Mutations in a nanobody designed against a cellobiose-specific IIB protein

The target was the cellobiose-specific IIB component of a Bacillota phosphotransferase system (PTS), which couples sugar uptake to phosphorylation. The site combined parts of two helices with neighboring loops and strands, and presented both acidic and hydrophobic side chains.

Target sequence: MKILLICNAGMSTGILQMKLEEEAQKLHLDAEVLAIPMSEIDDHIKDSDAVLLGPQIRFAYNDVRKMVSEDKPVMVIAAQDFGIMNAEKIMNDLVEELNK

Starting nanobody: EVQLLESGGGEVQPGGSLRLSCAASGFRFRIFRMSWYRQAPGKQREWVSTIGSRGSTKYAESVKGRFTISRDNAKNTLYLQMSSLRAEDTAVYYCAKQLLYSRYSPEDEESYDYWGQGTLVTVKP

Predicted complex (target, then binder):
């Protein structure tokens, strides 16, 4: 499956993408993580299975939710988890949502 | 409730072809790895092929080049196209749903949580 990580850009976006992919590998989850800026959303959203929003763009949640079918998770990353790059918690929360 | 229903089994001459189907319901089919396994009479169940959620494929050496696994995520259906069939391919074929995440490798039976009832393929002598 494809997981979109949407952030307002920054050096930590690429690091978080790598850490999330590492967590997926530990779980044997069939997933790839792609970090994109909000400006590229139309190029990727249709091919995605889940969306993770950075906390700096939480205001976009409702707009993104409308672009994605209801069966696909759209989740805002908690600012605390984003700041410390808690990829394990972020991935576990997403997987719980996908198992619903 | 998760359900997997295999179909398309039957009798075929050596060198013949069959297409197996597995109708899936009760889960988000499109995000799961799916596999075919088979069990010949008196033998342990063996892995045949796996397809990833985005269409990546792997095959057991004994079927490579002869079998093609595919999926239709719009129809929640898994397929196995079998060609150049041999007597050794005679078995009950099972559709298997992988756990979304697991400690086990994707090739390990322990990574699968639901199995169909199977469909019998018989290759005549």
């Amino acid at each position: 499956m494809k997981i979109l990580l949407i952030c307002n850009a920054g050096m930590s976006t690429g690091i978080l993408q790598m850490k999330l992919e590492e967590e997926a590998q530990k779980l044997h989850l069939d997933a790839e993580v792609l970090a994109i800026p909000m400006s590229e959303i139309d190029d990727h959203i249709k091919d995605s299975d889940a969306v993770l929003l950075g906390p700096q763009i939480r205001f976009a949640y409702n707009d993104v939710r409308k672009m994605v079918s209801e069966d696909k998770p759209v989740m805002v990353i908690a600012a605390q988890d984003f700041g410390i790059m808690n990829a394990e918690k972020i991935m576990n929360d997403l997987v719980e949502e996908l198992n619903k | 409730e998760v359900q997997l229903l295999e179909s398309g089994g039957g009798e075929v001459q050596p060198g013949g072809s069959l297409r197996l189907s597995c109708a899936a319901s009760g889960f988000r089919f499109r995000i799961f790895r799916m596999s075919w396994y088979r069990q010949a009479p008196g033998k342990q169940r063996e892995w045949v092929s796996t397809i990833g959620s985005r269409g990546s494929t792997k095959y057991a050496e004994s079927v490579k080049g002869r079998f093609t696994i595919s999926r239709d995520n719009a129809k929640n259906t898994l397929y196995l196209q079998m060609s150049s069939l041999r007597a050794e391919d005679t078995a009950v074929y099972y559709c298997a749903k992988q756990l979304l995440y697991s400690r086990y490798s994707p090739e390990d039976e322990e990574s699968y949580d639901y199995w169909g009832q199977g469909t019998l393929v018989t290759v005549k002598p």

All structures and outcomes were computed, and none was confirmed by experiment. Residues were numbered sequentially along each chain, without an antibody numbering scheme. All mutations were in the nanobody, and each mutant was compared with its parent, the best design up to that point.

(1) Arg28 was mutated to Thr, Arg33 to Phe and Ser102 to Gly. Arg28 had hydrogen-bonded to the target backbone at Asp71, Glu97 and Leu98, Arg33 at His28, and Ser102 at Leu27. The mutant ranked far worse and could not be placed reliably on the target. Loss of the arginines' bonds may have contributed, although no mutation was isolated.

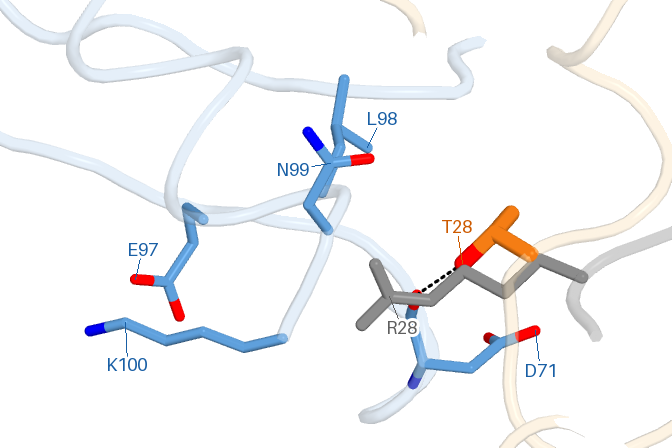
Arg28 to Thr near target Asp71, Glu97 and Leu98, with the old side chain gray, the new one orange and target residues blue. Each close-up shows one of several predicted models, with close polar atoms joined by dashes; the description keeps to bonds found in a majority of the models.

(2) Arg30, Tyr101 and Tyr104 were each changed to Asn. Arg30 had formed salt bridges with target Asp49 and Asp71, Tyr101 had rested against target Leu27 and Val95, and Tyr104 had grazed target His28. Predicted binding was much weaker, with no dependable binding mode. Neutral Asn cannot form salt bridges, one plausible cause.

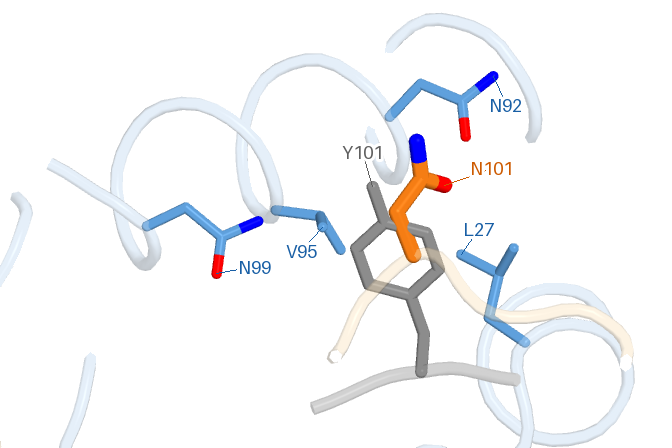
Tyr101 to Asn beside target Leu27 and Val95.

(3) Gly52 to Arg was paired with Leu100 to Met. Gly52 had lightly contacted target Asp30, and Leu100 had packed against target Leu29. The mutant was predicted to bind worse. Its position was uncertain, but either longer side chain might have crowded the interface.

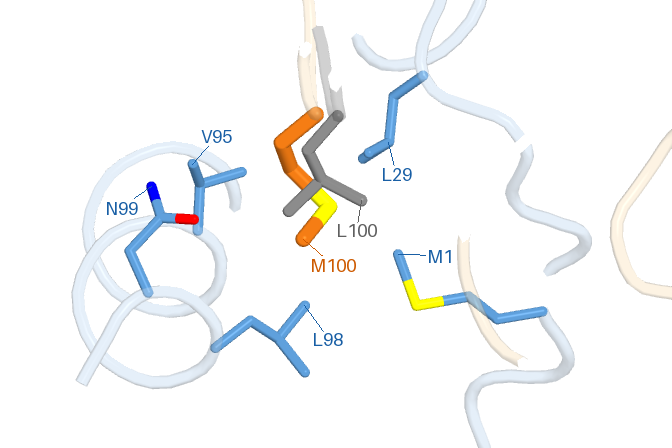
Leu100 to Met near target Leu29, Val95 and Leu98.

(4) Gly52 was changed to Ala, Ser53 to Lys and Tyr101 to Ile. Gly52 had bordered target Asp30, Ser53 had hydrogen-bonded to target Met1 and Asp30, and Tyr101 had covered target Leu27 and Val95. The calculation strongly disfavored the mutant and found no clear placement. Larger residues may have fitted poorly where CDR2 approached target Asp30.

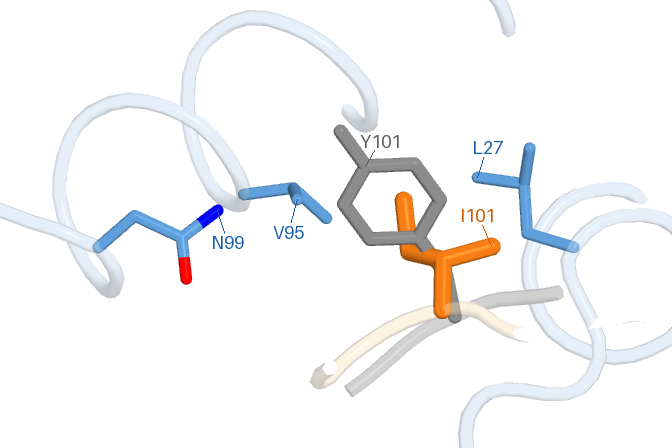
Tyr101 to Ile with target Leu27, Val95 and Asn99.

(5) Tyr104 was mutated to Asp and Asp108 to Ser, both in CDR3. Tyr104 had only brushed target His28, and Asp108 had made no lasting contact. The mutant was predicted to bind better and became the parent. The backbone of Asp104 hydrogen-bonded to target His28, and binder Pro106 gained packing on that histidine. This suggested a better-seated loop, to which either mutation could have contributed.

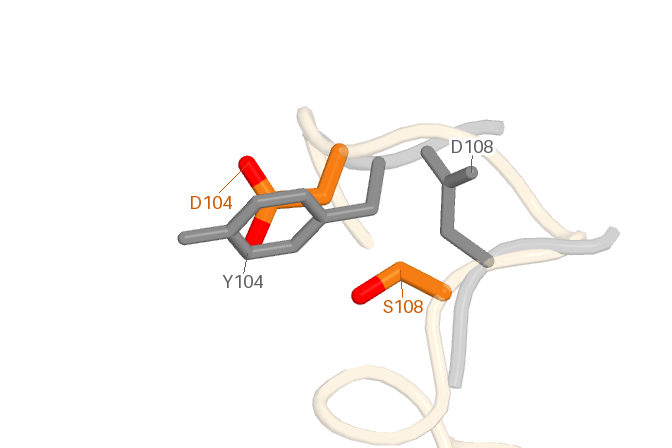
Tyr104 to Asp and Asp108 to Ser, with no target residue close enough to draw.

(6) In CDR1, Arg28 was changed to Thr, Arg30 to Ser and Arg33 to Ile. Arg28 had bonded to the target backbone at Asp71, Glu97 and Leu98, Arg30 had paired with target Asp49, and Arg33 had contacted target His28 and Asp30. The mutant ranked far worse, without a reliable pose. Removing three positive charges probably reduced the attraction to this acidic surface.

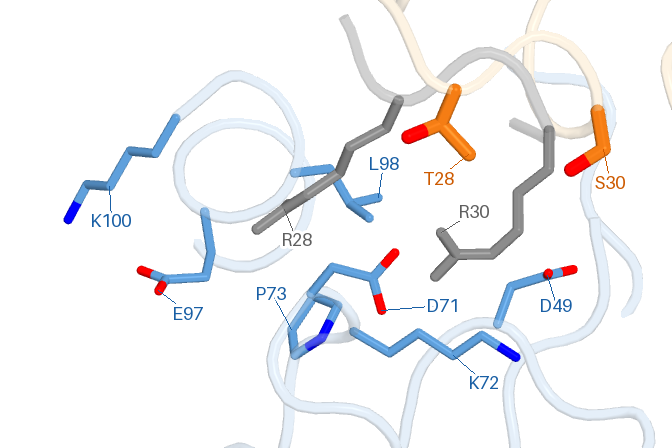
Arg28 to Thr and Arg30 to Ser near target Asp49, Asp71 and Leu98.

(7) Arg33 to Met, Arg54 to Tyr and Ser105 to Ile were combined. Arg33 had touched target His28 and Asp30, Arg54 had formed a salt bridge with target Glu32, and Ser105 had lacked a steady partner. Predicted binding was far weaker, and the arrangement of the complex was unresolved. Loss of the charge pair was a possible cause.

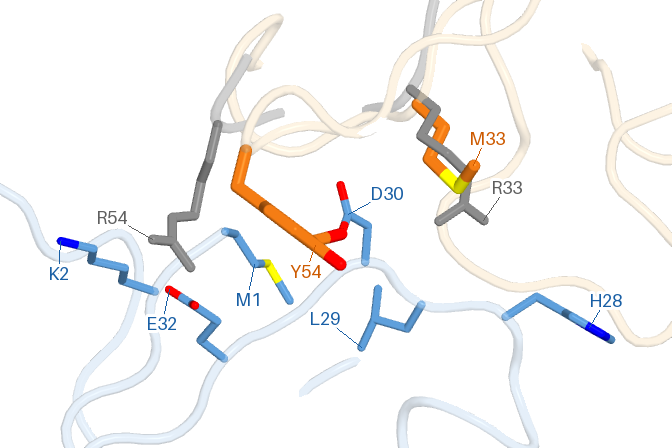
Arg54 to Tyr and Arg33 to Met with target His28, Asp30 and Glu32.

(8) Arg28 was mutated to Thr, Lys58 to Asn and Asp104 back to Tyr. Arg28 had hydrogen-bonded to target Asp71, Glu97 and Leu98, and Asp104 to target His28, while Lys58 had no consistent contact. The mutant ranked worse. Thr28 only grazed target Asp71, Tyr104 only grazed target His28, and binder Pro106 lost its packing, so both CDR1 and CDR3 appeared to loosen.

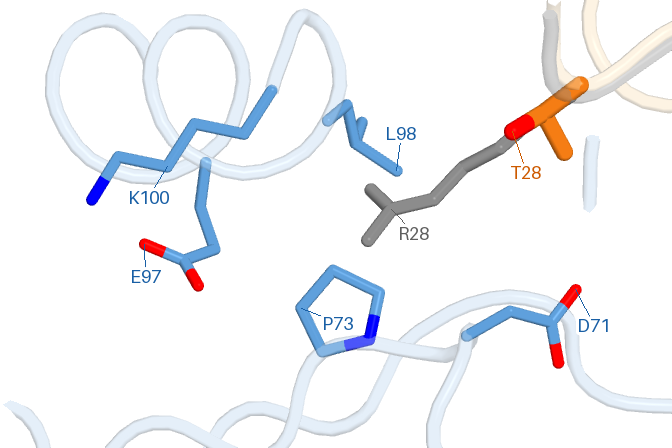
Arg28 to Thr beside target Asp71, Pro73 and Leu98.

(9) Arg30 was changed to Ser, Tyr101 to Gly and Arg103 to Tyr. Arg30 had paired with target Asp49, Tyr101 had lain against target Leu27 and Val95, and Arg103 had skimmed target Lys26, Leu27 and His28. The combination was predicted to diminish binding greatly and gave no trustworthy pose. Losing the salt bridge may have mattered, but this mutant alone could not establish that.

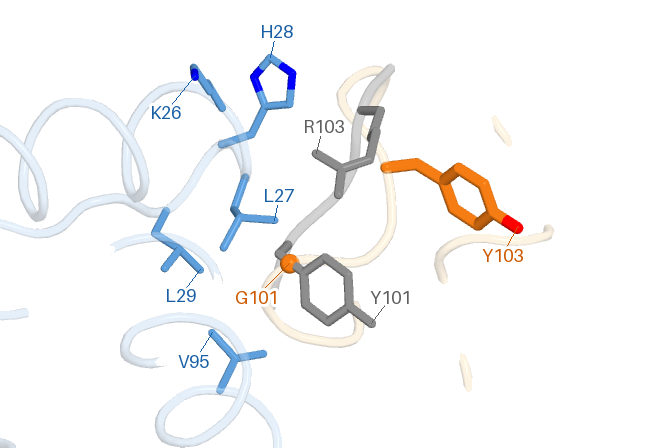
Arg103 to Tyr and Tyr101 to Gly near target Lys26, Leu27 and Val95.

(10) Arg30 and Arg54 were both mutated to Glu, and Leu100 to His. The arginines had paired with target Asp49 and Glu32, respectively, and Leu100 had contacted target Leu29, Leu98 and Asn99. The mutant was predicted to bind far worse and could not be positioned confidently. The charge reversals probably turned attraction into repulsion.

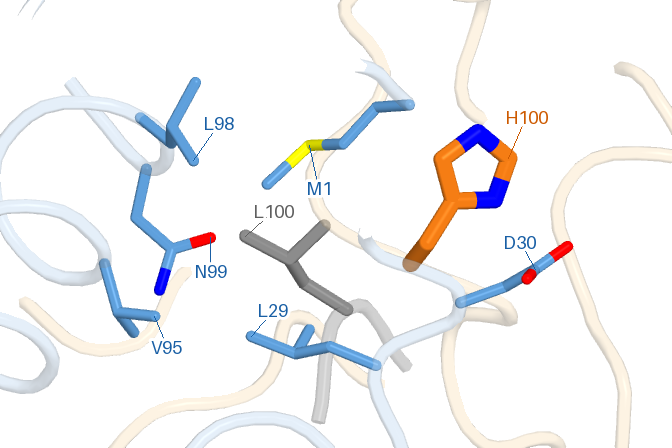
Leu100 to His among target Leu29, Leu98 and Asn99.

(11) Tyr101 was changed to Leu, Ser102 to Arg and Arg103 to Thr. Tyr101 had packed against target Leu27 and Val95, and the Ser102 backbone had bonded to target Leu27 and His28, which Arg103 had lightly touched. The mutant was strongly disfavored by the calculation. No clear pose emerged, though a bulky Arg102 might have disrupted the close approach of the two backbones.

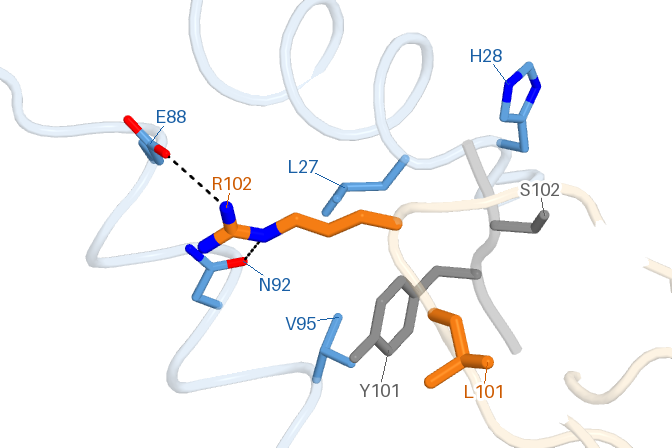
Ser102 to Arg and Tyr101 to Leu with target Leu27, His28 and Val95.

(12) Ser53 to Thr accompanied Leu100 to Phe. Ser53 had hydrogen-bonded to target Met1 and Asp30, and Leu100 had sat among target Leu29, Leu98 and Asn99. The mutant ranked far worse, and its placement was uncertain. Both mutations added bulk while keeping similar chemistry, suggesting a tight fit at one or both positions.

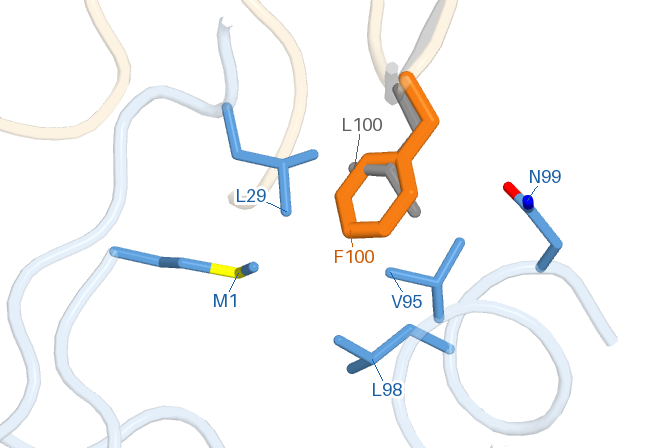
Leu100 to Phe near target Leu29, Leu98 and Asn99.

(13) Arg33 was mutated to Leu, Tyr101 to Gly and Arg103 to Tyr. Arg33 had contacted target His28 and Asp30, Tyr101 had covered target Leu27 and Val95, and Arg103 had brushed target Lys26 through His28. Predicted binding was stronger, and this mutant became the parent. Tyr103 packed against target Lys26 and Leu27 and hydrogen-bonded to target Glu23, Asn92 and, through its backbone, His28. Binder Arg28 gained salt bridges with target Asp49 and Asp71. These gains apparently outweighed the faint contacts of Leu33 and Gly101 and reduced packing by binder Leu100. Mutant 9 had shared both CDR3 mutations, so the difference lay in keeping Arg30, introducing Leu33, or both.

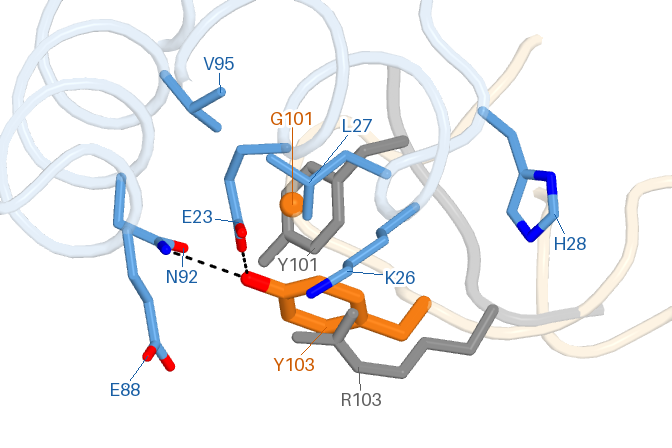
Arg103 to Tyr and Tyr101 to Gly with target Glu23, Lys26, Leu27 and Asn92.

(14) Arg28 and Ser102 were each changed to Thr, and Asp104 to Tyr. Arg28 had bridged target Asp49 and Asp71, Ser102 had grazed target Lys26 through His28, and Asp104 had bonded to that histidine. The mutant was predicted to bind much worse, with no dependable pose. As in mutant 8, lost contacts at binder positions 28 and 104 were plausible causes.

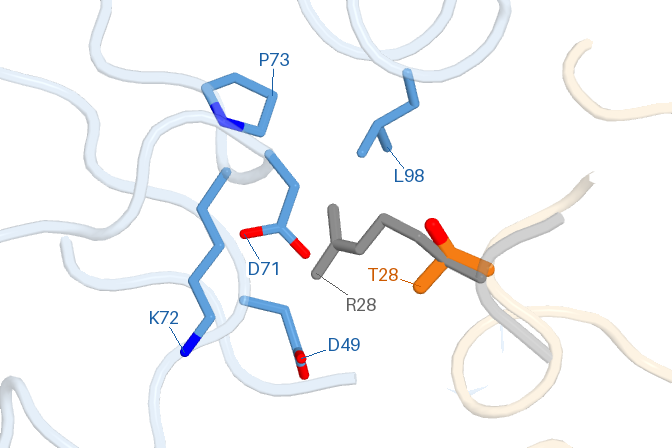
Arg28 to Thr near target Asp49 and Asp71.

(15) Gly52 was mutated to Lys, Ser53 to Tyr and Arg54 to Lys. All three had touched target Asp30, with Ser53 also bonding to target Met1 and Arg54 to target Glu32. The calculation heavily disfavored the mutant and left its position unresolved. Large side chains at 52 and 53 probably obstructed the approach of CDR2.

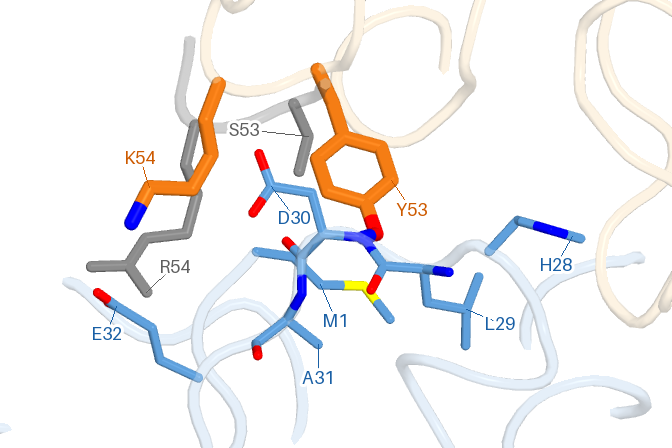
Arg54 to Lys and Ser53 to Tyr beside target Met1, Asp30 and Glu32.

(16) Ser56 was changed to Tyr and Leu100 to Ile. Ser56 had bonded to target Asp30 through both backbone and side chain, and Leu100 had contacted target Asn99. Predicted binding was far weaker. Ile100 gained packing on target Leu29 and Val95, but Tyr56 merely leaned on target Asp30, which also lost its bond from binder Gly55. Binder Arg28 and Tyr103 lost polar contacts too, and the added packing apparently could not compensate.

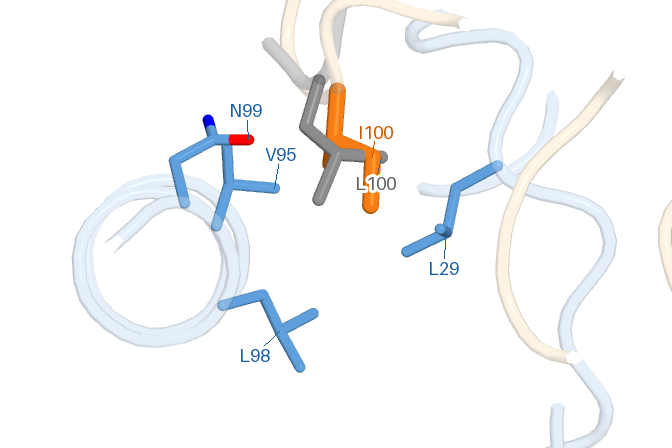
Leu100 to Ile with target Leu29, Val95 and Asn99.

(17) Phe32 to Ile, Ser56 to Thr and Ser111 to Ala were introduced together. Only Ser56 had made steady contact, with target Asp30. The mutations were predicted to boost binding and were carried forward. Thr56 kept the hydrogen bonds, binder Gln98 gained one to the backbone of target Leu27, and binder Arg54 packed against target Ala31. However, binder Arg28 lost its salt bridges and binder Arg30 neared the like charge of target Lys72, so the contacts did not clearly explain the gain.

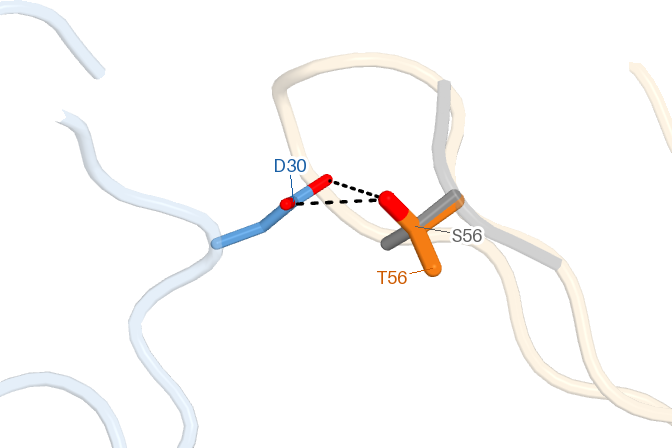
Ser56 to Thr beside target Asp30.

(18) Leu33 was returned to Arg, Thr56 to Ser and Ala111 to Ser. Leu33 had grazed target His28, Thr56 had bonded to target Asp30, and Ala111 had no regular partner. The mutant ranked worse. Arg33 regained its bond to the backbone of target His28, but Ser56 bonded only through its side chain, and binder Leu100 lost packing on target Leu98. The restored bond may have come at the expense of fit elsewhere.

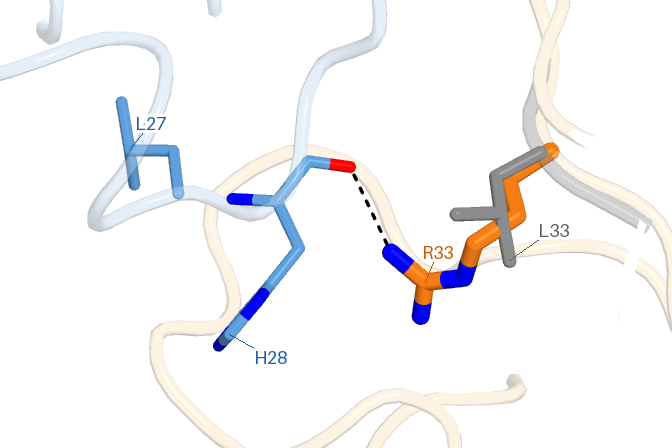
Leu33 to Arg near target Leu27 and His28.

(19) Arg28 was mutated to Thr, Thr56 to Lys and Tyr103 to Arg. Arg28 had contacted target Asp71 and Leu98, Thr56 target Asp30, and Tyr103 target Glu23, Lys26 through His28, and Asn92. The mutant was predicted to bind worse. Thr28 made no steady contact, Lys56 kept only the backbone bond, and Arg103 lacked packing on target Lys26. New salt bridges, from Arg103 to target Glu23 and binder Arg30 to target Asp71, seemed insufficient to offset these losses.

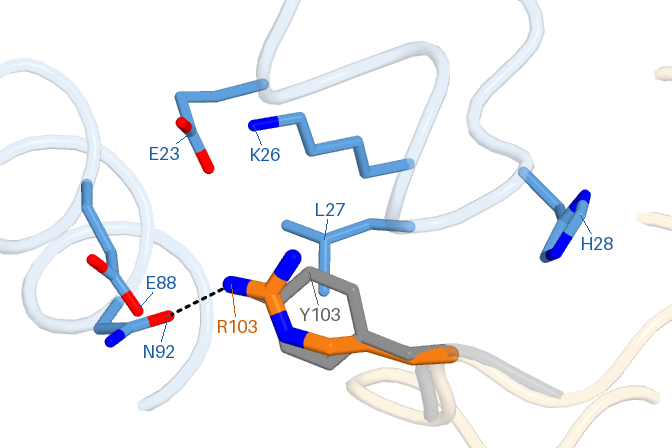
Tyr103 to Arg with target Glu23, Lys26, Leu27 and Asn92.

Mutant 17 was the best design overall and ranked far better than the start, with a confidently predicted interface. It carried Phe32 to Ile, Arg33 to Leu, Ser56 to Thr, Tyr101 to Gly, Arg103 to Tyr, Tyr104 to Asp, Asp108 to Ser and Ser111 to Ala.

Final nanobody: EVQLLESGGGEVQPGGSLRLSCAASGFRFRIILMSWYRQAPGKQREWVSTIGSRGTTKYAESVKGRFTISRDNAKNTLYLQMSSLRAEDTAVYYCAKQLLGSYDSPESEEAYDYWGQGTLVTVKP

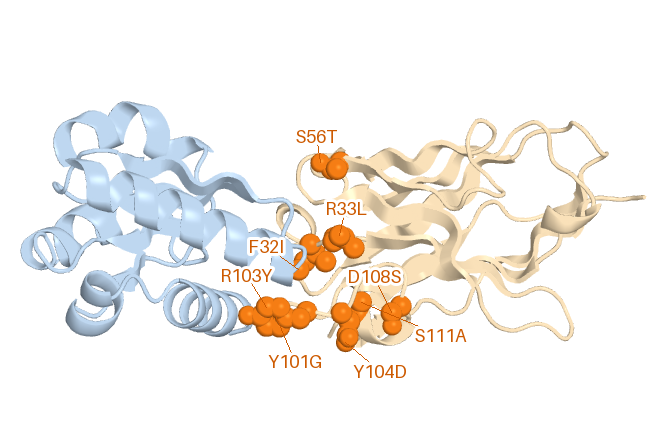
The final complex, with the target pale blue, the nanobody pale orange and side chains that differ from the start as orange spheres.

Against this target, the predictions favored three binder arginines: Arg28 at the backbone of target Asp71, Arg30 paired with target Asp49, and Arg54 paired with target Glu32. Around target Asp30, they favored small CDR2 residues, namely Gly52, Ser53, Gly55 and a hydroxyl-bearing Thr56. Hydrophobic contact with target Leu98 came from binder Ile31 and Leu100. In CDR3, the preferred design placed Tyr103 against target Lys26 and Leu27, with hydrogen bonds to target Glu23 and Asn92, while binder Gln98, Asp104 and Pro106 engaged target His28.

The predictions disfavored every mutant that replaced one of those arginines or Leu100, enlarged binder position 52 or 53, put a large residue at 56, or restored Tyr104. Because mutations always came in groups, and binder Ile31, Gly55, Gln98 and Pro106 were never varied, the preferences at individual positions remained inferences.